# Mutational analysis of a minibinder against VapC32

The target is ribonuclease VapC32 from Mycobacterium tuberculosis.

Target sequence: MILVDTSVWIEHLRAADARLVELLGDDEAGCHPLVIEELALGSIKQRDVVLDLLANLYQFPVVTHDEVLRLVGRRRLWGRGLGAVDANLLGSVALVGGARLWTRDKRLKAACAESGVALAEEVS

Starting binder sequence: SELEELKEKLRRIRQEMWAWFELLPEANKNDGGGGDEEKEEIVEKIRELLAEFEEVLKEIEEAEAQQ

Folding the sequences together gives this model.
Amino acid sequence: MILVDTSVWIEHLRAADARLVELLGDDEAGCHPLVIEELALGSIKQRDVVLDLLANLYQFPVVTHDEVLRLVGRRRLWGRGLGAVDANLLGSVALVGGARLWTRDKRLKAACAESGVALAEEVS
Amino acid sequence: SELEELKEKLRRIRQEMWAWFELLPEANKNDGGGGDEEKEEIVEKIRELLAEFEEVLKEIEEAEAQQ
């Protein structure tokens, strides 16, 4: 199961990403409640349908406020330009066995590599 | 089993919804003239599949509650 973050969804909604199409067709793409919230704040075409489709996917568990704060301290995630949602996604992927994170954000990628959170491999 | 068949039906409906969705980015680029009818057809198809998904999900929940 691959957690697909907001940055990947934004590009996919604008122009279909062939890799994400494959993951969706194989039922291997997952979403996150906080990613849906971030997308819902944007200007998206066919808004209600898109949000319903995203909610229909496998939903990664949301990490609690207290656990996010402990994770930020233990993994030294502070001071790196990460948002609150990014920190939650890192914790959420770690809770699901065999899961990987797909993001376009270089700062989040670096945090994953240093924290031992698996990244989905990028295709150049 | 009937429960396994229902769960497989859910997966197939989800896959079909996303297959229809993949037509929207290109349809949105054709916002001149008749593009609105194409987008409306795609959205209607996805809505029908979402409704079917919810009905199958309710059947699964009822079957599990009776066990």

All structures and binding effects described here are model predictions, and experiments might show something different.

## 1. Variant P25I

Following P25I, the binder–target complex shows improved predicted binding. In the binder's first helix, P25 rests against target L13 and A15, whereas I25 reaches target H12, A15 and A16. Binder F21, V43 and L50 gain contacts with target V50, V49 and N56, respectively, while binder W18 leaves target L54 and binder D31 loses its salt bridge to target K45. The benefit may come from a larger nonpolar surface, from removing a proline that strains the helix, or both. P25I enters the working design.

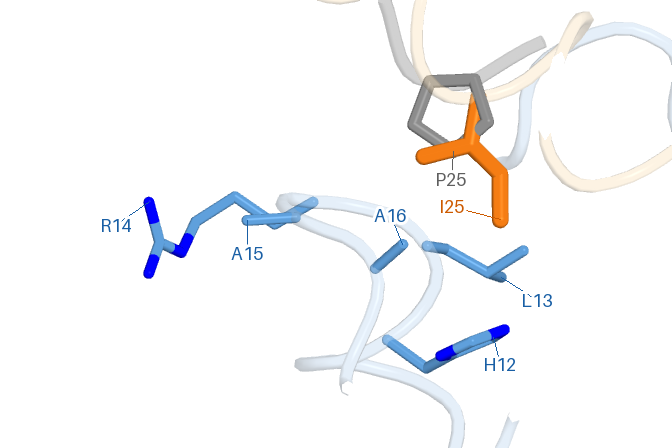
Binder mutation P25I beside target H12, L13, A15 and A16, with the old side chain gray, the new one orange and target residues blue. These views use one predicted model apiece and draw its polar contacts as dashes; only those that persist from model to model count as bonds in the text.

## 2. Variant I46F/R47K

Where I46F and R47K are made, predicted affinity falls sharply. In the second helix, F46 retains the contacts of I46 with target V49 and L53 and adds target D52. Binder R47 lies against target V49 and forms a salt bridge with D52, but K47 has no stable partner. Binder R14 also loses a hydrogen bond to target N56, and binder V43 and L50 separate from target Q46 and N56. The bulky ring may wedge the surfaces apart, although this pair cannot assign the cause. Neither mutation is kept.

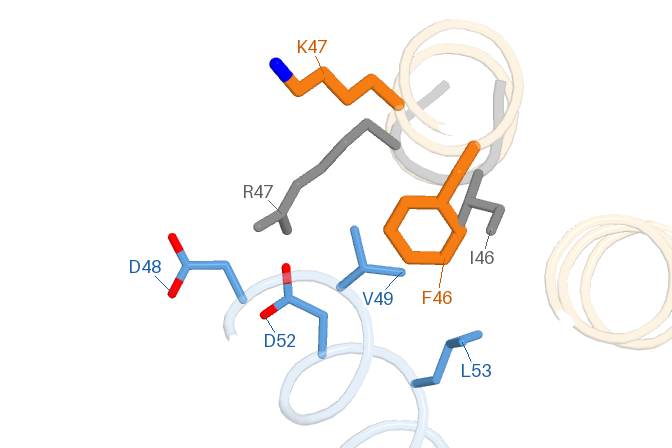
Binder mutations I46F and R47K with target D48, V49, D52 and L53.

## 3. Variant R14Y/L24H

Adding R14Y and L24H is expected to make binding much weaker. Binder R14 forms a salt bridge with target D27 and hydrogen bonds with the side chain and backbone of target N56. Y14 hydrogen-bonds to D27 and contacts target L57, giving up the charge pairing and the bonds to N56. H24, like L24, touches target Q46, but binder N28 loses its hydrogen bond to that residue, and the salt bridge from binder R47 to target D52 disappears. Either mutation could be responsible, and both are discarded.

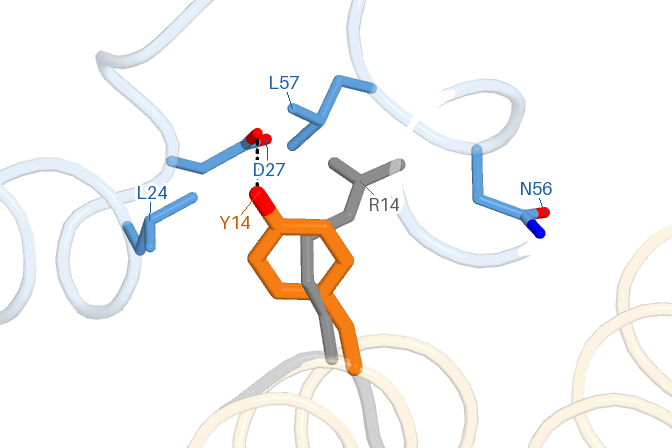
Binder mutation R14Y with target L24, D27, N56 and L57.

## 4. Variant R14Q

If the binder undergoes R14Q, the complex is predicted to form about as readily. Q14 hydrogen-bonds to target D27, without the arginine's salt bridge or bonds to target N56. A positive charge thus seems dispensable here, which suggests that variant 3 suffers from the tyrosine ring, from L24H or from their combination. The working design retains R14.

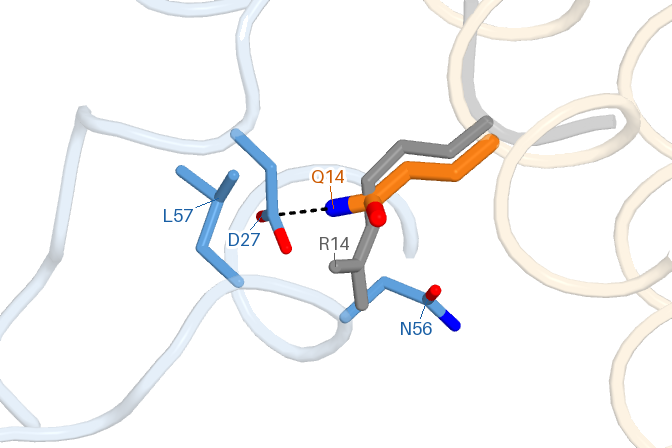
Binder mutation R14Q with target D27, N56 and L57.

## 5. Variant R47K

The computed binding verdict for R47K alone is steady. The arginine's salt bridge to target D52 is lost, and the lysine only grazes target V49. These contacts apparently contribute little, pointing to I46F, alone or in combination, as the source of the loss in variant 2. R47K is not adopted.

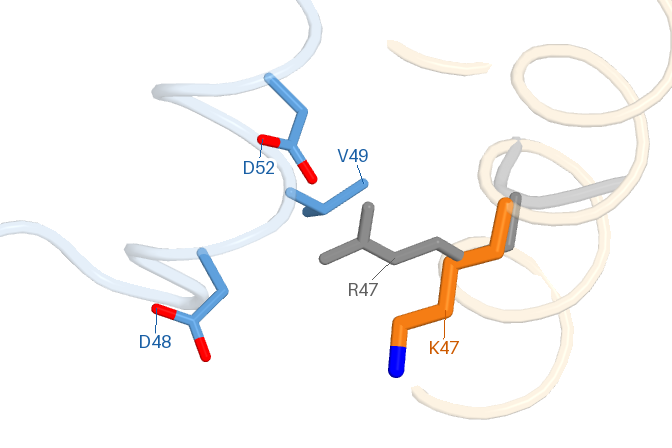
Binder mutation R47K with target D48, V49 and D52.

## 6. Variant Q15E/F21Y

Following Q15E and F21Y, the modelled complex shows impaired binding. E15 stays against target G25 but lacks the glutamine's hydrogen bond to its backbone, which binder R11 now engages. Y21 meets the same target residues as F21: L13, V50 and L53. A hydroxyl may be costly in this nonpolar patch, and a new carboxylate may be unfavorable near target D26 and D27. The two effects are not separated, and the working design stays as it is.

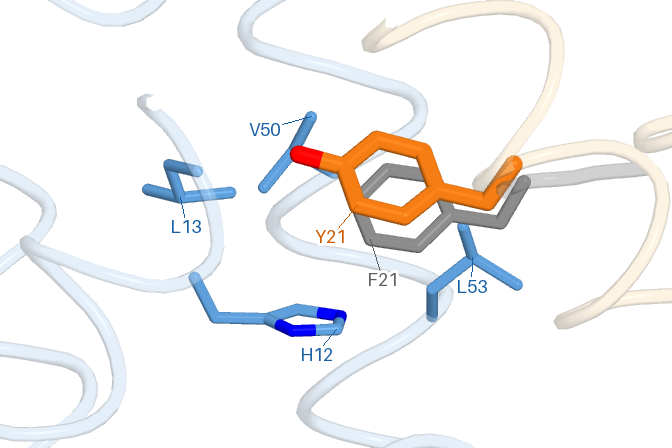
Binder mutation F21Y with target H12, L13, V50 and L53.

## 7. Variant K29T/R47N

Where K29T and R47N are made, predicted affinity is preserved. Binder K29 only brushes target R14 and A15, while T29 hydrogen-bonds to the backbone of target R14. N47 gives up the salt bridge and keeps marginal contact with target V49 and D52. A gain could be offsetting a loss, though variant 5 already suggests that the salt bridge matters little. Neither mutation is carried forward.

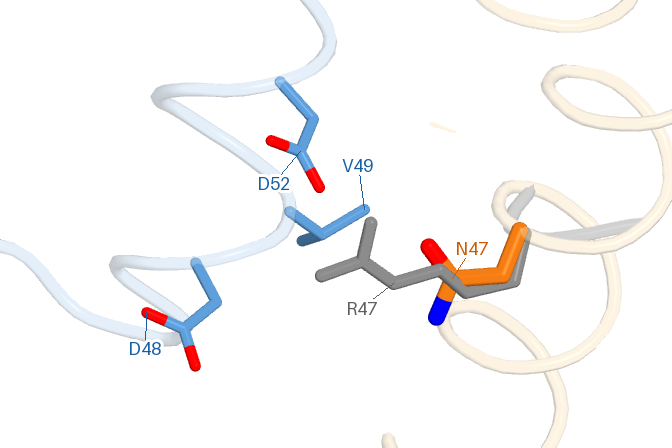
Binder mutation R47N with target D48, V49 and D52.

## 8. Variant N28Y

Adding N28Y is expected to weaken binding. Binder N28 lies against target K45 and hydrogen-bonds to target Q46. Y28 does both and adds packing against Q46, so the contacts do not explain the decline. One possibility is that this target loop accommodates a large ring poorly. N28 stays.

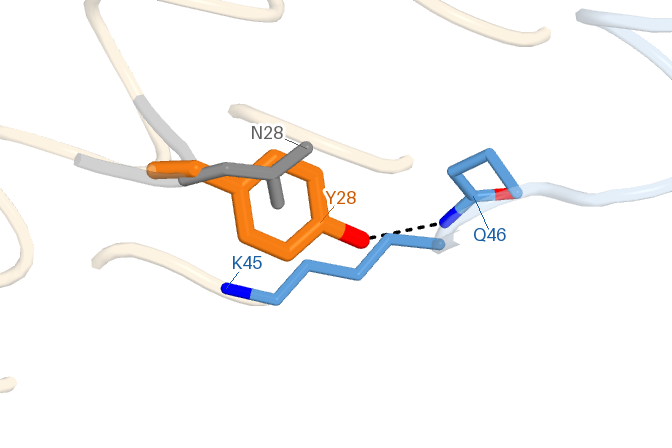
Binder mutation N28Y with target K45 and Q46.

## 9. Variant M17T/N28S

If the binder undergoes M17T and N28S, the complex is predicted to form far less readily. Binder M17 covers target L53, which the shorter T17 scarcely reaches. S28 replaces the asparagine's hydrogen bond to target Q46 with a backbone hydrogen bond to target K45. Lost nonpolar coverage and an altered hold on the loop are both plausible causes, and neither is isolated. Both mutations are dropped.

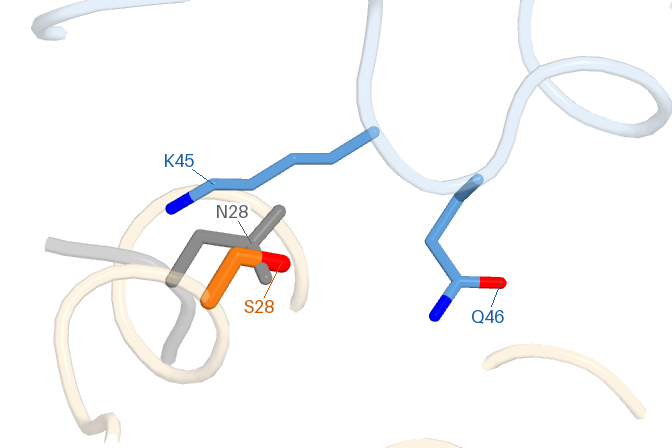
Binder mutation N28S with target K45 and Q46.

## 10. Variant W18M

For W18M, the computed binding verdict is steady. Binder W18 spans target W9, L24, L53 and L57, of which M18 retains L24 and L57. Meanwhile, binder I25 gains contact with target L13, and binder L50 with target D52. A flexible nonpolar side chain appears sufficient here, perhaps helped by these adjustments. The working design keeps W18.

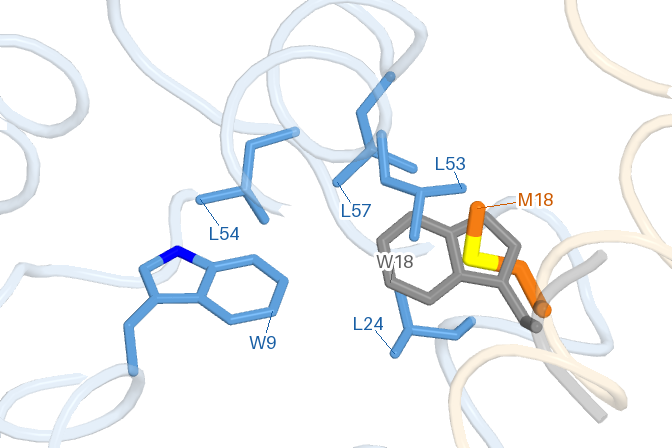
Binder mutation W18M with target W9, L24, L53, L54 and L57.

## 11. Variant E22D/L50Y

Following E22D and L50Y, predicted binding is greatly impaired. D22 touches target V21 as E22 does. Y50 keeps the leucine's contact with target N56 and extends to D52, while binder R47 loses its hold on target V49 and D52. Since other variants tolerate weakened contacts at position 47, that loss is unlikely to be the whole explanation. Crowding by tyrosine or the low helix propensity of aspartate may contribute. The pair is rejected.

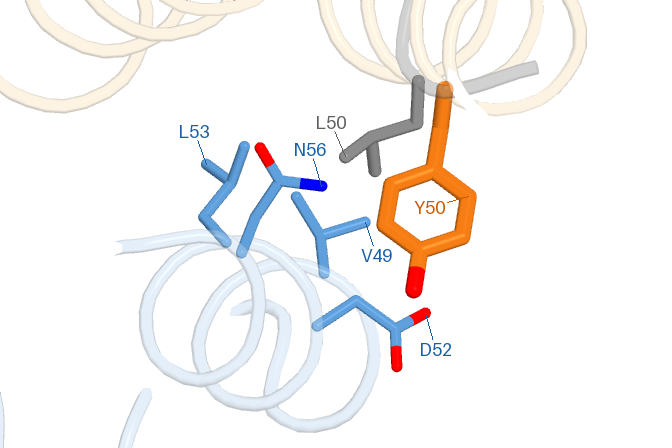
Binder mutation L50Y with target V49, D52, L53 and N56.

## 12. Variant Q15Y

Where Q15Y is made, modelled affinity is preserved. Y15 remains against target G25 without the glutamine's hydrogen bond to its backbone. That bond therefore seems nonessential, and its loss alone probably does not account for variant 6. Q15 is retained.

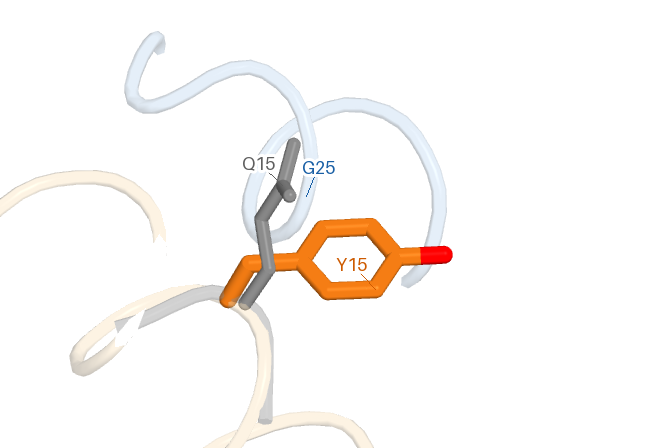
Binder mutation Q15Y with target G25.

## 13. Variant R47H

Adding R47H is expected to leave binding about the same. H47 makes only glancing contact with target V49 and D52, in place of the arginine's packing and salt bridge. The result agrees with the lysine and asparagine substitutions of variants 5 and 7 in suggesting a permissive position. The working design is unchanged.

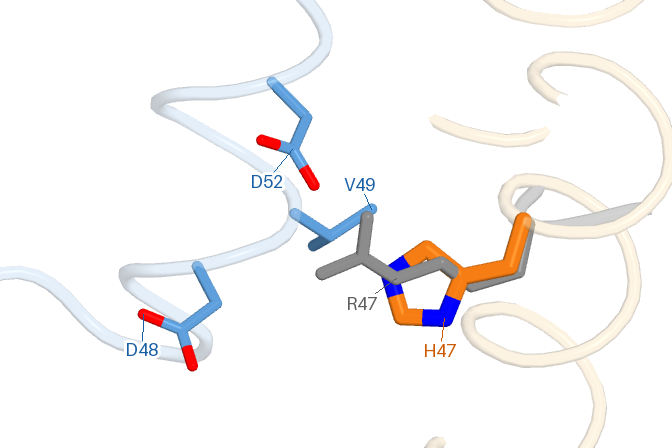
Binder mutation R47H with target D48, V49 and D52.

## 14. Variant E22V/L57K

If the binder undergoes E22V and L57K, the complex is predicted to form more readily. V22 keeps the glutamate's contact with target V21 and adds target A16, while binder position 57 has no persistent target contact before or after. Binder L50 gains target L53, although binder R14 and Q15 lose their hydrogen bonds to target N56 and G25. Matching valine to a small nonpolar patch is a plausible explanation, but an indirect contribution from L57K cannot be excluded. Both mutations join the working design.

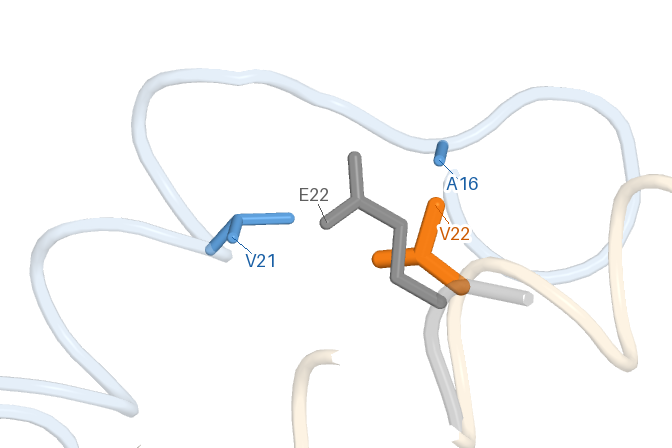
Binder mutation E22V with target A16 and V21.

## 15. Variant N30A

Computed binding holds steady with N30A. Neither asparagine nor alanine at this position in the first helix maintains contact with the target, which is consistent with the lack of effect. The mutation is not kept.

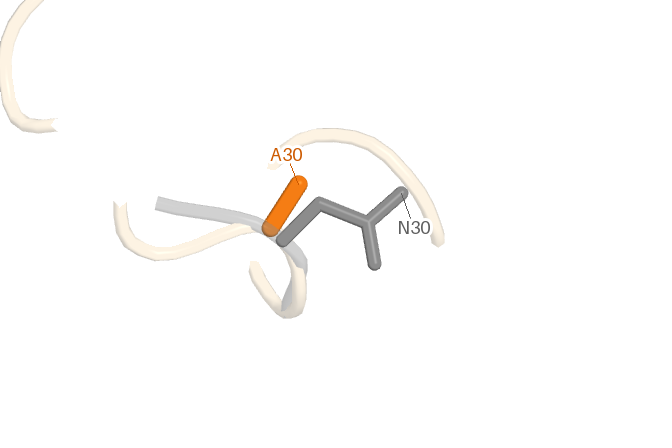
Binder mutation N30A, with no target residue near enough to be drawn.

## 16. Variant D36K/E54D

Following D36K and E54D, the modelled complex shows essentially unchanged binding. Binder position 36 has no regular target partner with either charge. Binder E54 only skims target N56, and the shorter D54 loses even that. Both sites appear peripheral, and neither mutation is adopted.

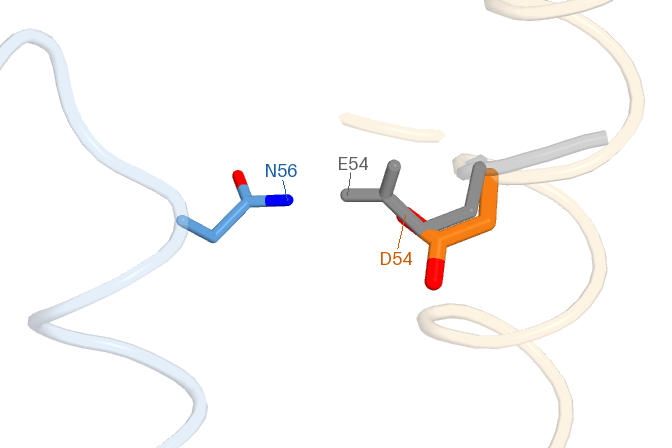
Binder mutation E54D with target N56.

## 17. Variant I46Y

Where I46Y is made, predicted affinity drops steeply. Y46 still meets target V49 and L53, but binder V43 loses target Q46, and binder L50 loses target L53 and N56. Binder I25 gains target A15. The losses on either side of position 46 resemble those in variant 2, now with a single mutation, and support the inference that an aromatic ring here pushes the second helix away from the target. I46 is retained.

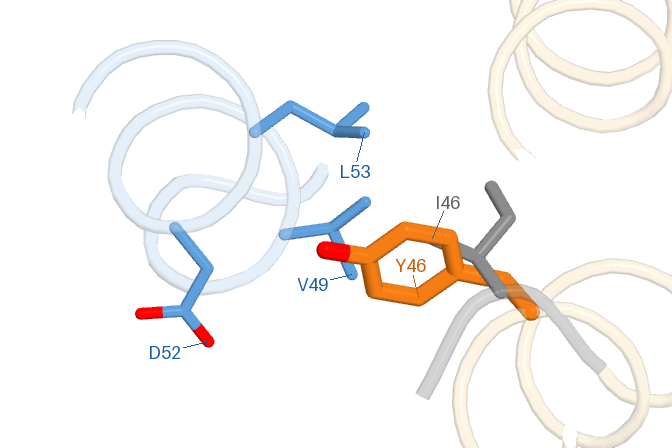
Binder mutation I46Y with target V49, D52 and L53.

## 18. Variant E8R/E41R

Adding E8R and E41R is expected to make no appreciable difference to binding. Neither binder position engages the target steadily before or after, though binder R14 gains contact with target G25. Reversing these charges away from the interface seems to offer little, and the pair is not carried forward.

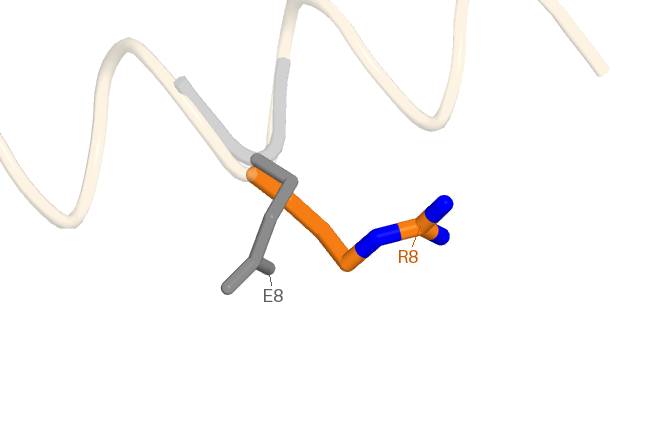
Binder mutation E8R, with no target residue near enough to be drawn.

## Final design and interface preferences

The best design carries P25I, E22V and L57K. Its predicted binding is far better than that of the starting binder, and its interface is modelled with confidence.

Final binder sequence: SELEELKEKLRRIRQEMWAWFVLLIEANKNDGGGGDEEKEEIVEKIRELLAEFEEVKKEIEEAEAQQ

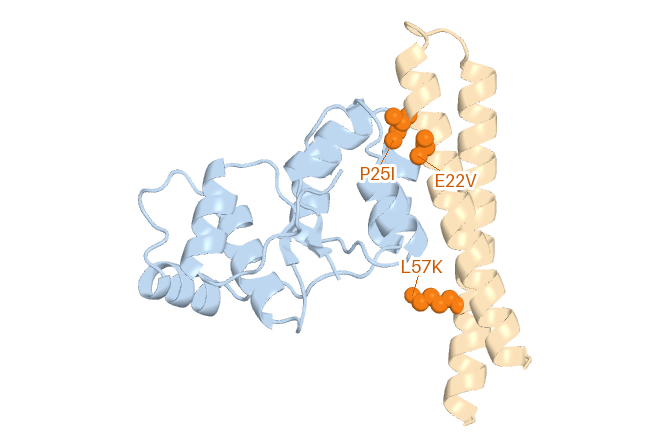
The final complex, with the target pale blue, the binder pale orange and the side chains changed by P25I, E22V and L57K as orange spheres.

The predictions favor a continuous nonpolar face. Binder M17, W18, F21, I46 and L50 converge on target L53 and cover nearby target residues including W9, L13, L24, V49 and V50, with methionine an acceptable alternative at position 18. Binder V43 and F53 flank this core at target Q46 and N56. The favored designs extend the face toward target H12, A16 and V21 through branched aliphatic side chains: isoleucine at 25 and valine at 22, the latter tested only alongside L57K.

At the polar edge, the predictions favor asparagine at binder position 28, against target K45 and Q46, and accept arginine or glutamine at 14, opposite target D27. Binder position 47 tolerates several polar residues, position 15 tolerates tyrosine, and neither the salt bridge at 14 nor that at 47 appears necessary. The clearest substitutions to avoid are aromatic rings at 46 and tyrosine at 28. The pairs R14Y/L24H, Q15E/F21Y, M17T/N28S and E22D/L50Y are also disfavored, although the share of each mutation remains unresolved.